Side-chain variants of a minibinder against GTP cyclohydrolase 1

The target was GTP cyclohydrolase 1 from Haemophilus influenzae.

Target sequence: MSKISLDALNVRNALIEKGIETPMIDPTQAKNERRESIAKHMHEVMKLIGLDLRDDSLEETPNRLAKMFIDEIFSGMDYANFPKMTKIKNQMKVSEMVQVNDITLTSTCEHHFVTIDGKVCVAYYPKDWVIGLSKINRIVSFFAQRPQVQERLTEQLLTAFQTILETDDVAVYVKATHFCVKARGIRDTNSYTVTSAYGGVFLEDRDTRKEFLATVQK

Starting binder sequence: QSLPERMFDEMYELLEIMRELSKDPTEENKKLTKIVFQIIFAIFDELIDEIPDDDEDLLQRYADFLAEFENAFA

Predicted structure:
């Protein structure tokens, strides 16, 4: 039985309290049963589209989609997959901004289940804790691996990092292209959407926010 | 020797180097201490992902190292 860590529980509770958690239920079926049921339903969806599933290239597509949904692109719906935290007390008295730029974002728009593709930048000022840099990327991936709204994703990341790091002094910047615009538009678009969320000093001090944004945009 | 065991061995060796540096805190040794600290933290950050969730002995060793690593700065 996978245990859900204390950090994962604290993050989920903070998101629920702020009303920004992903609308989700607790599944009653095991993952194997859910994969099988998804594959069965995807088979019927593909038939209704008009595909001949006896074709060698198509016959396994329902199983591949079910595995991708449960194990990969929507794995962030399961807090048992929340990253194991590596954080240590800030006894070396790091006081400078810690900033991680150009974190790859691949997510799924919850309205049409089409790809959102972009970059995330995260910064914080250490207070009591310093977090392992690899874990910042994994937290972003965990929330990206959900059906998402970009504005909600941005707020979820801010709250998650504030909760884990026990400080308000966090900034999150998301720049992404929504492929539902590309896939459904007759003309290609090069547009992107920027969303930002700021806490503590990043919200209150314009110079600090400008410092963060100057490295993000370069 | 398993990958987690090698990673623990490396971290303890580096921790000992850091302790030796702290006995003579010249400006150069303070700079080297920061470098060694960052190397230890990077290994420590990767190590948790190599420990099976149900291996209570390795998880305890991980927690024990964290305590010793944090106490090295006290």

All structures and binding outcomes described here were computed predictions, and none was measured experimentally.

The first variant combined the binder edits Thr33→Lys and Phe37→Trp in helix 2 with Leu59→Tyr in helix 3. Phe37 had rested against target Ile88 and Met92, while the other two had no consistent contact. Predicted affinity rose slightly, and this variant became the template, the running best on which further edits were made. Trp37 kept both contacts, Lys33 made no steady one, and Tyr59 hydrogen-bonded to target Lys84. That bond may have helped, although no edit was tested alone.

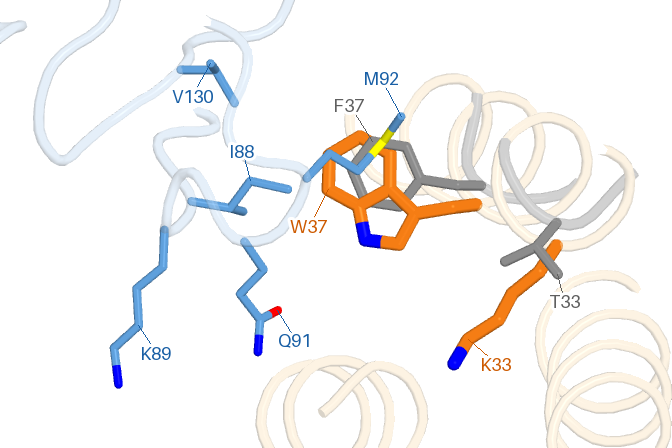
Phe37→Trp and Thr33→Lys with target Ile88, Met92 and Val130, showing old side chains in gray, new ones in orange and target residues in blue. Dashes in these pictures mark polar contacts in a single prediction; some don't hold up in repeat predictions, and the text doesn't count them.

Ile48→Ser and Asp49→Gln altered two helix 2 residues: Ile48 had touched target Lys84 and Thr86, and Asp49 had formed salt bridges with target Lys135 and Arg138. The variant was predicted to bind worse and was set aside. It could not be placed reliably on the target, so its contacts were unknown. Loss of nonpolar bulk, negative charge or both may have been responsible.

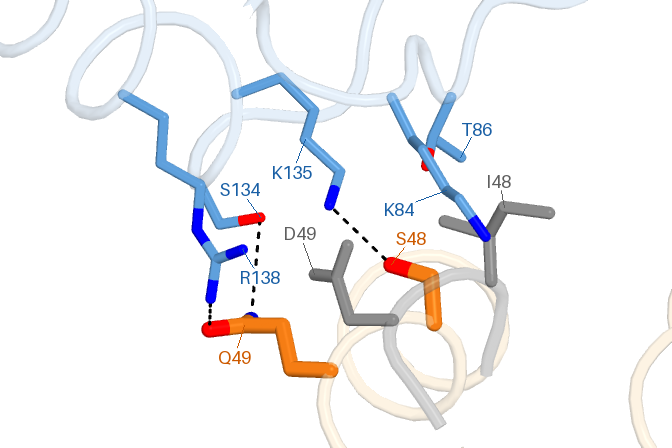
Ile48→Ser and Asp49→Gln with target Lys84, Thr86, Lys135 and Arg138.

Asp45→Asn changed a helix 2 residue that had hydrogen-bonded to target Thr86, Ser134 and Lys135, lain against Gly132 and formed a salt bridge with Lys135. The edit was computed to be unfavorable, and Asp45 was retained. No dependable binding arrangement emerged. Asparagine is about the size of aspartate, which suggested that the site depended on the carboxylate's charge and its ability to accept hydrogen bonds.

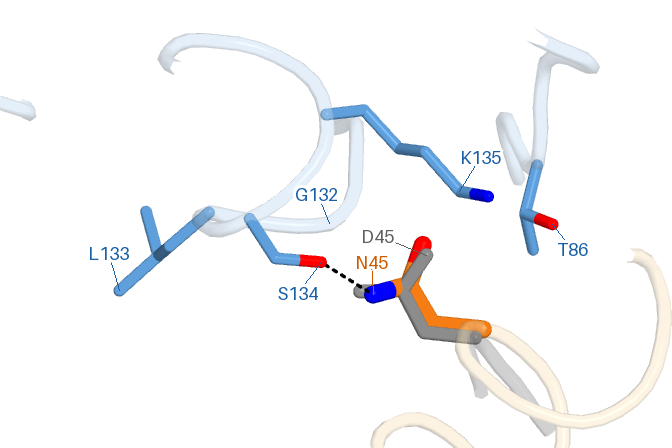
Asp45→Asn with target Thr86, Gly132, Ser134 and Lys135.

Phe44→Leu in helix 2 and Phe73→Ala in helix 3 removed two aromatic rings, the first from beside target Ile88 and the second from target Gln91 and Met92. The pair was predicted to boost binding and entered the template. Leu44 only grazed target Thr86, and Ala73 still touched Gln91. Binder Trp37 now reached target Val94 and Val130, and binder Lys33 reached target Met92. Smaller side chains may have let helix 2 settle against this nonpolar patch.

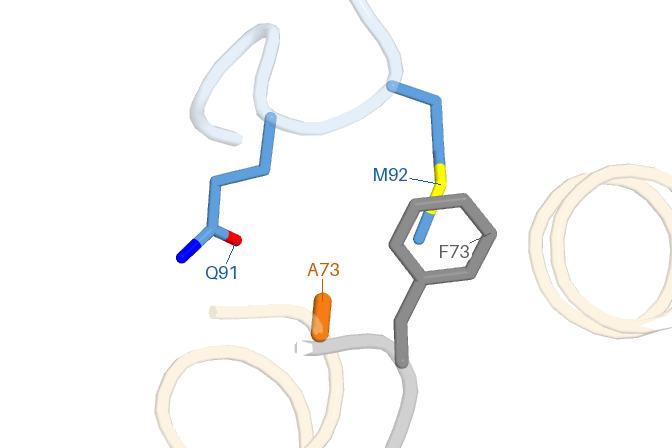
Phe73→Ala with target Gln91 and Met92.

Lys34→Phe replaced a helix 2 lysine that had leaned on target Met92. The variant was a slightly better predicted binder and became the template. Phe34 kept that contact and added target Val94, and a nonpolar ring probably suited these two hydrophobic side chains better than a charged residue did.

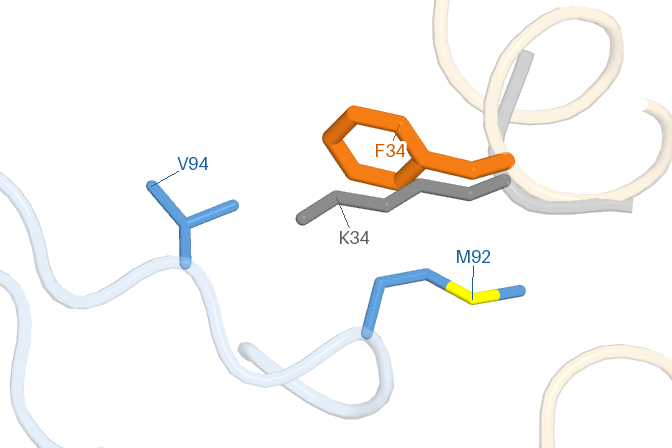
Lys34→Phe beside target Met92 and Val94.

In helix 3, Leu66→Lys changed a residue that had made only marginal contact with target Ile88. Predicted affinity rose, and the edit was carried forward. Lys66 lay against Ile88 and hydrogen-bonded to the backbone of target Lys87. Lysine seemed to fit this strand in two ways, with its long hydrocarbon stem providing packing and its terminal amine reaching the backbone.

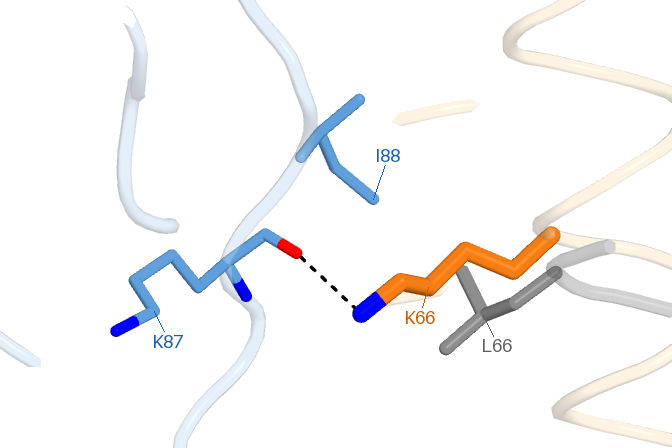
Leu66→Lys beside target Lys87 and Ile88.

Phe41→Leu shortened a helix 2 side chain that had spanned target Thr86, Ile88, Val130, Ile131 and Gly132. Predicted binding was essentially unchanged, and the template kept Phe41. Leu41 touched only Ile88, while binder Asp45 gained a hydrogen bond to the backbone of target Leu133. A smaller hydrophobic residue was apparently sufficient here.

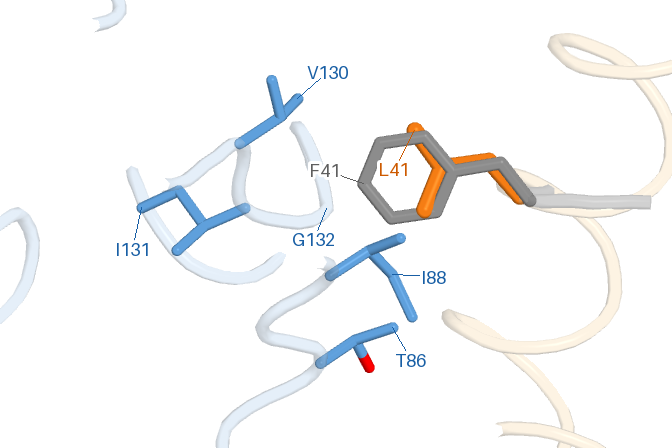
Phe41→Leu with target Thr86, Ile88, Val130, Ile131 and Gly132.

Ile48→Asp put an acid in helix 2 where isoleucine had rested against target Lys84. The edit was predicted to diminish binding and was not kept. Asp48 nevertheless formed a salt bridge with target Lys135 and hydrogen bonds with Thr86 and Lys84. Elsewhere, binder Phe34, Ile51 and Ala74 lost their respective contacts with target Val94, Lys84 and Gln91. These losses, or the cost of stripping water from a carboxylate, may have outweighed the new bonds.

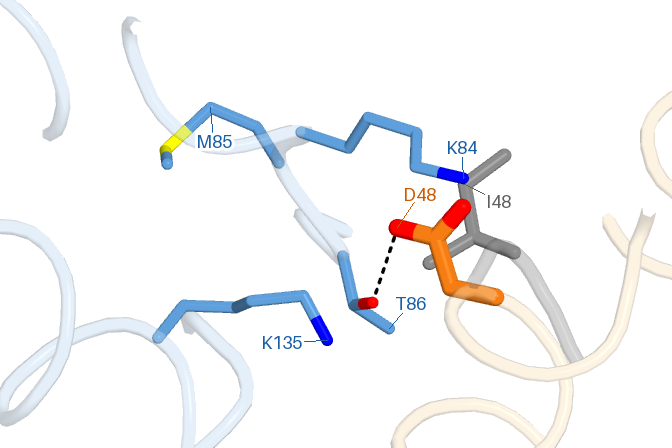
Ile48→Asp with target Lys84, Thr86 and Lys135.

Ile43→Leu in helix 2 was combined with Tyr59→Leu and Glu70→His in helix 3. Ile43 had no regular partner, Tyr59 had hydrogen-bonded to target Lys84, and Glu70 had lain along target Ile88 and Lys89, bonding to the latter's backbone. Predicted affinity fell sharply, and the template stood. Neither leucine engaged the target, and His70 touched Lys89 and Gln91, bonding to Gln91 instead. Binder Lys66 also left target Ile88. Losing the original hydrogen bonds, or an acid near target lysines, plausibly contributed, but the effects could not be separated.

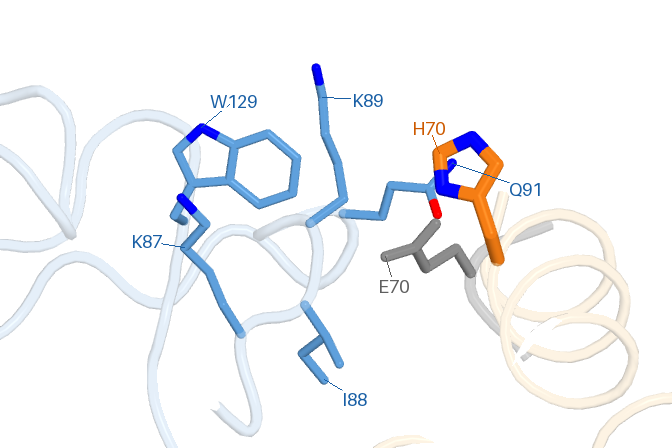
Glu70→His with target Ile88, Lys89 and Gln91.

Another variant carried Phe41→Trp, Ile51→Asp and Glu70→Ser. Phe41 had covered the patch around target Ile88 and Val130, the loop residue Ile51 had bonded through its backbone to target Lys84, and Glu70 had held the backbone of target Lys89. This was a far poorer predicted binder and was discarded. Its position on the target was too uncertain to assign contacts. Crowding by tryptophan and the short reach of serine were possible causes, and a role for Asp51 could not be excluded.

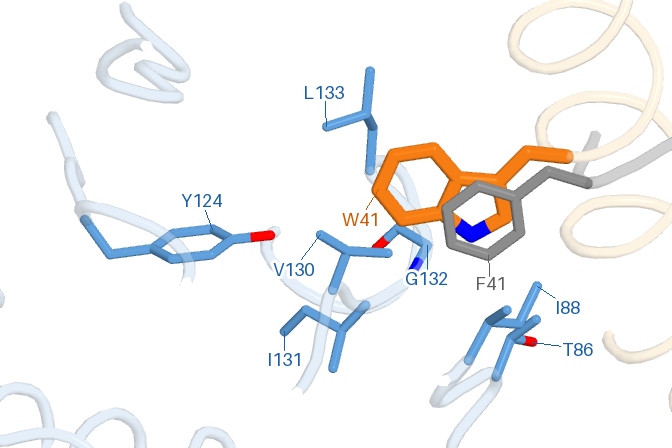
Phe41→Trp with target Thr86, Ile88, Val130 and Ile131.

Asp24→Asn neutralized a binder loop residue that had no persistent contact with the target. Predicted affinity stayed about level, and the edit was not adopted. Asn24 likewise found no partner, although binder Asp45 picked up a bond to the backbone of target Leu133. The position was probably too remote for its charge to matter.

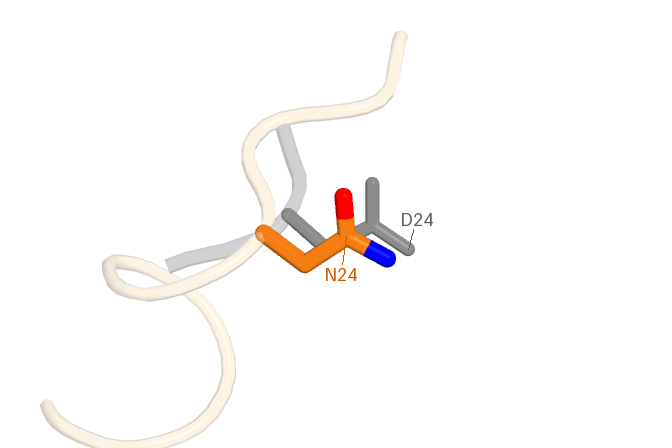
Asp24→Asn, with no target residue near enough to be drawn.

Tyr59→Gln, Lys66→Asp and Glu70→Gln changed three helix 3 residues that had hydrogen-bonded, respectively, to target Lys84 and the backbones of Lys87 and Lys89. The combination was computed to be strongly unfavorable, leaving the template unchanged. Gln59 made no lasting contact and Asp66 merely brushed target Ile88, whereas Gln70 preserved the bond to Lys89. The missing bonds to Lys84 and Lys87 offered a likely explanation, though no single edit could be blamed.

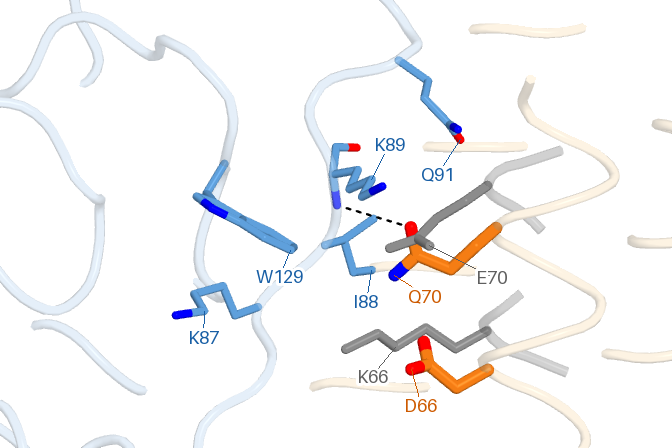
Lys66→Asp and Glu70→Gln with target Lys87, Ile88 and Lys89.

Phe41→Asn placed a small amide where the ring had contacted target Thr86, Ile88 and the stretch from Val130 to Gly132. The variant was predicted to bind much worse and was dropped. Asn41 touched only Ile88, binder Lys66 and Phe69 lost contact with that residue, and binder Glu70 lost its bond to the backbone of target Lys89. Since leucine, similar in size and with the same lone partner, had been tolerated, polarity was the likelier cause than lost bulk.

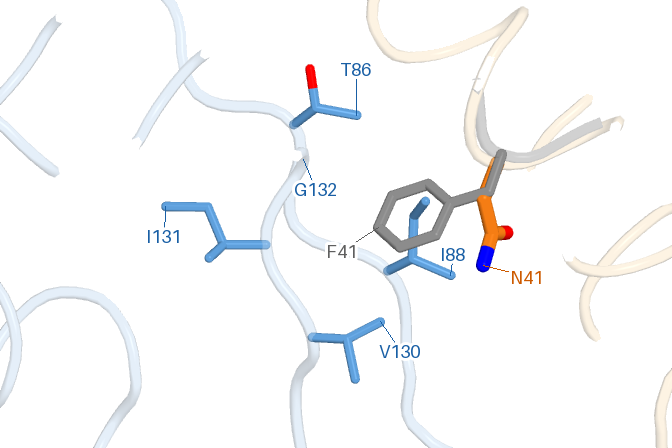
Phe41→Asn with target Thr86, Ile88, Val130 and Gly132.

Phe41→Asp, Ile48→Tyr and Ile51→Glu were made together. Phe41 had occupied the nonpolar surface around target Ile88, and both isoleucines had contacted target Lys84. Predicted affinity fell steeply, and the template was retained. No trustworthy model of the complex was obtained. A charge at position 41 was probably poorly suited, given the result with asparagine, but the other edits may also have contributed.

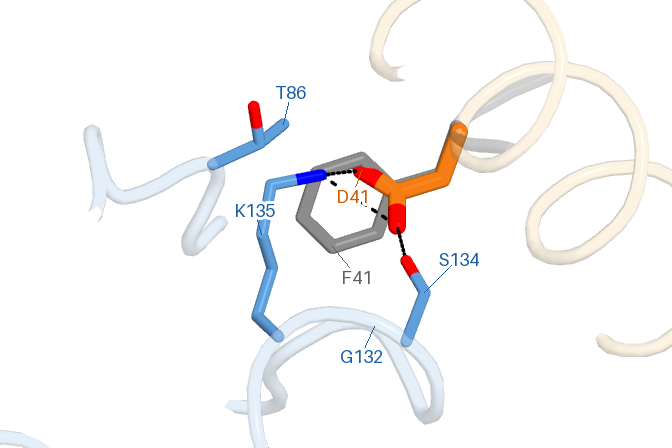
Phe41→Asp with target Thr86, Gly132, Ser134 and Lys135, with the old binder superimposed on the new pose.

Ile48→Phe and Asp49→Trp introduced aromatic residues into helix 2, where Ile48 had touched target Lys84 and Asp49 had paired with target Lys135 and Arg138. The edits were predicted to diminish binding greatly and were not kept. Phe48 contacted target Lys84 and Met85, and Trp49 lay against Lys135 and Arg138 without the salt bridges. Binder Asp45 also lost its contact with target Gly132 and its backbone-mediated bonds with Ser134 and Lys135. The added bulk and missing charge probably disturbed this polar network.

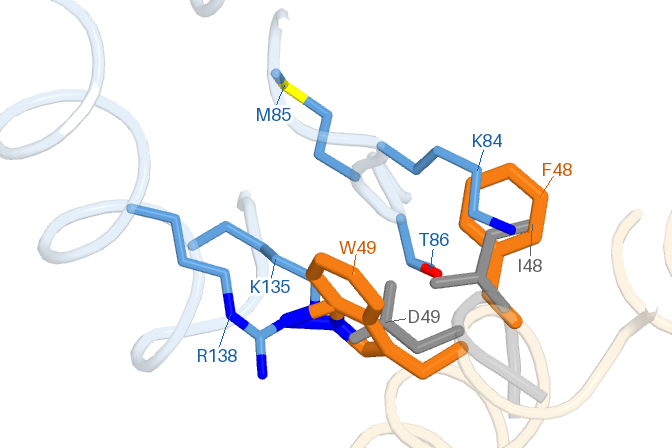
Ile48→Phe and Asp49→Trp with target Lys84, Met85, Lys135 and Arg138.

The best design overall carried Thr33→Lys, Lys34→Phe, Phe37→Trp, Phe44→Leu, Leu59→Tyr, Leu66→Lys and Phe73→Ala. It was predicted to bind far better than the starting design, and its interface was modelled with moderate confidence.

Final binder sequence: QSLPERMFDEMYELLEIMRELSKDPTEENKKLKFIVWQIIFAILDELIDEIPDDDEDLYQRYADFKAEFENAAA

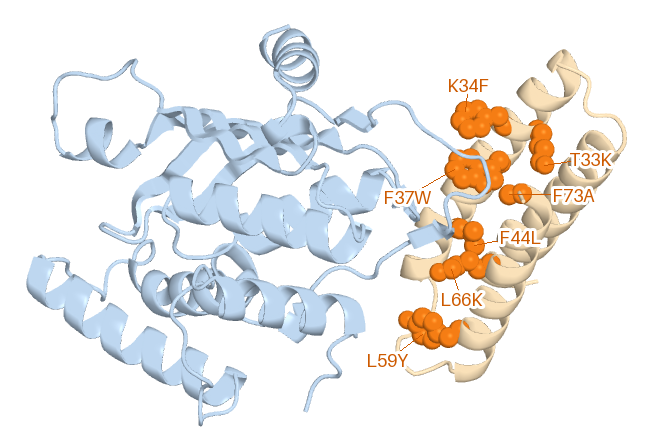
The final complex, with the target in pale blue, the binder in pale orange and side chains that differ from the start as orange spheres.

Taken together, the predictions favored a binder whose helix 2 met the target with a nonpolar stretch followed by an acidic one. Aromatic residues at binder positions 34 and 37 covered target Met92 and Val94, and position 41 needed a hydrophobic side chain against target Ile88, with phenylalanine and leucine about equal. Binder Asp45 was preferred beside target Thr86, Ser134 and Lys135, and Asp49 complemented target Lys135 and Arg138. On helix 3, the predictions favored Lys66 and Glu70 reaching the backbones of target Lys87 and Lys89, and Tyr59 bonding to target Lys84. Smaller residues at binder positions 44 and 73 were favored as a pair. The evidence for positions 37, 49, 59 and 70 also came only from combined edits and was less certain.

The predictions argued against a polar residue at binder position 41, a neutral amide at 45, an acid at 48, paired aromatic residues at 48 and 49, and combinations that removed the hydrogen bonds between helix 3 and the target. Matching the chemistry of each patch appeared to matter more than simply adding contacts.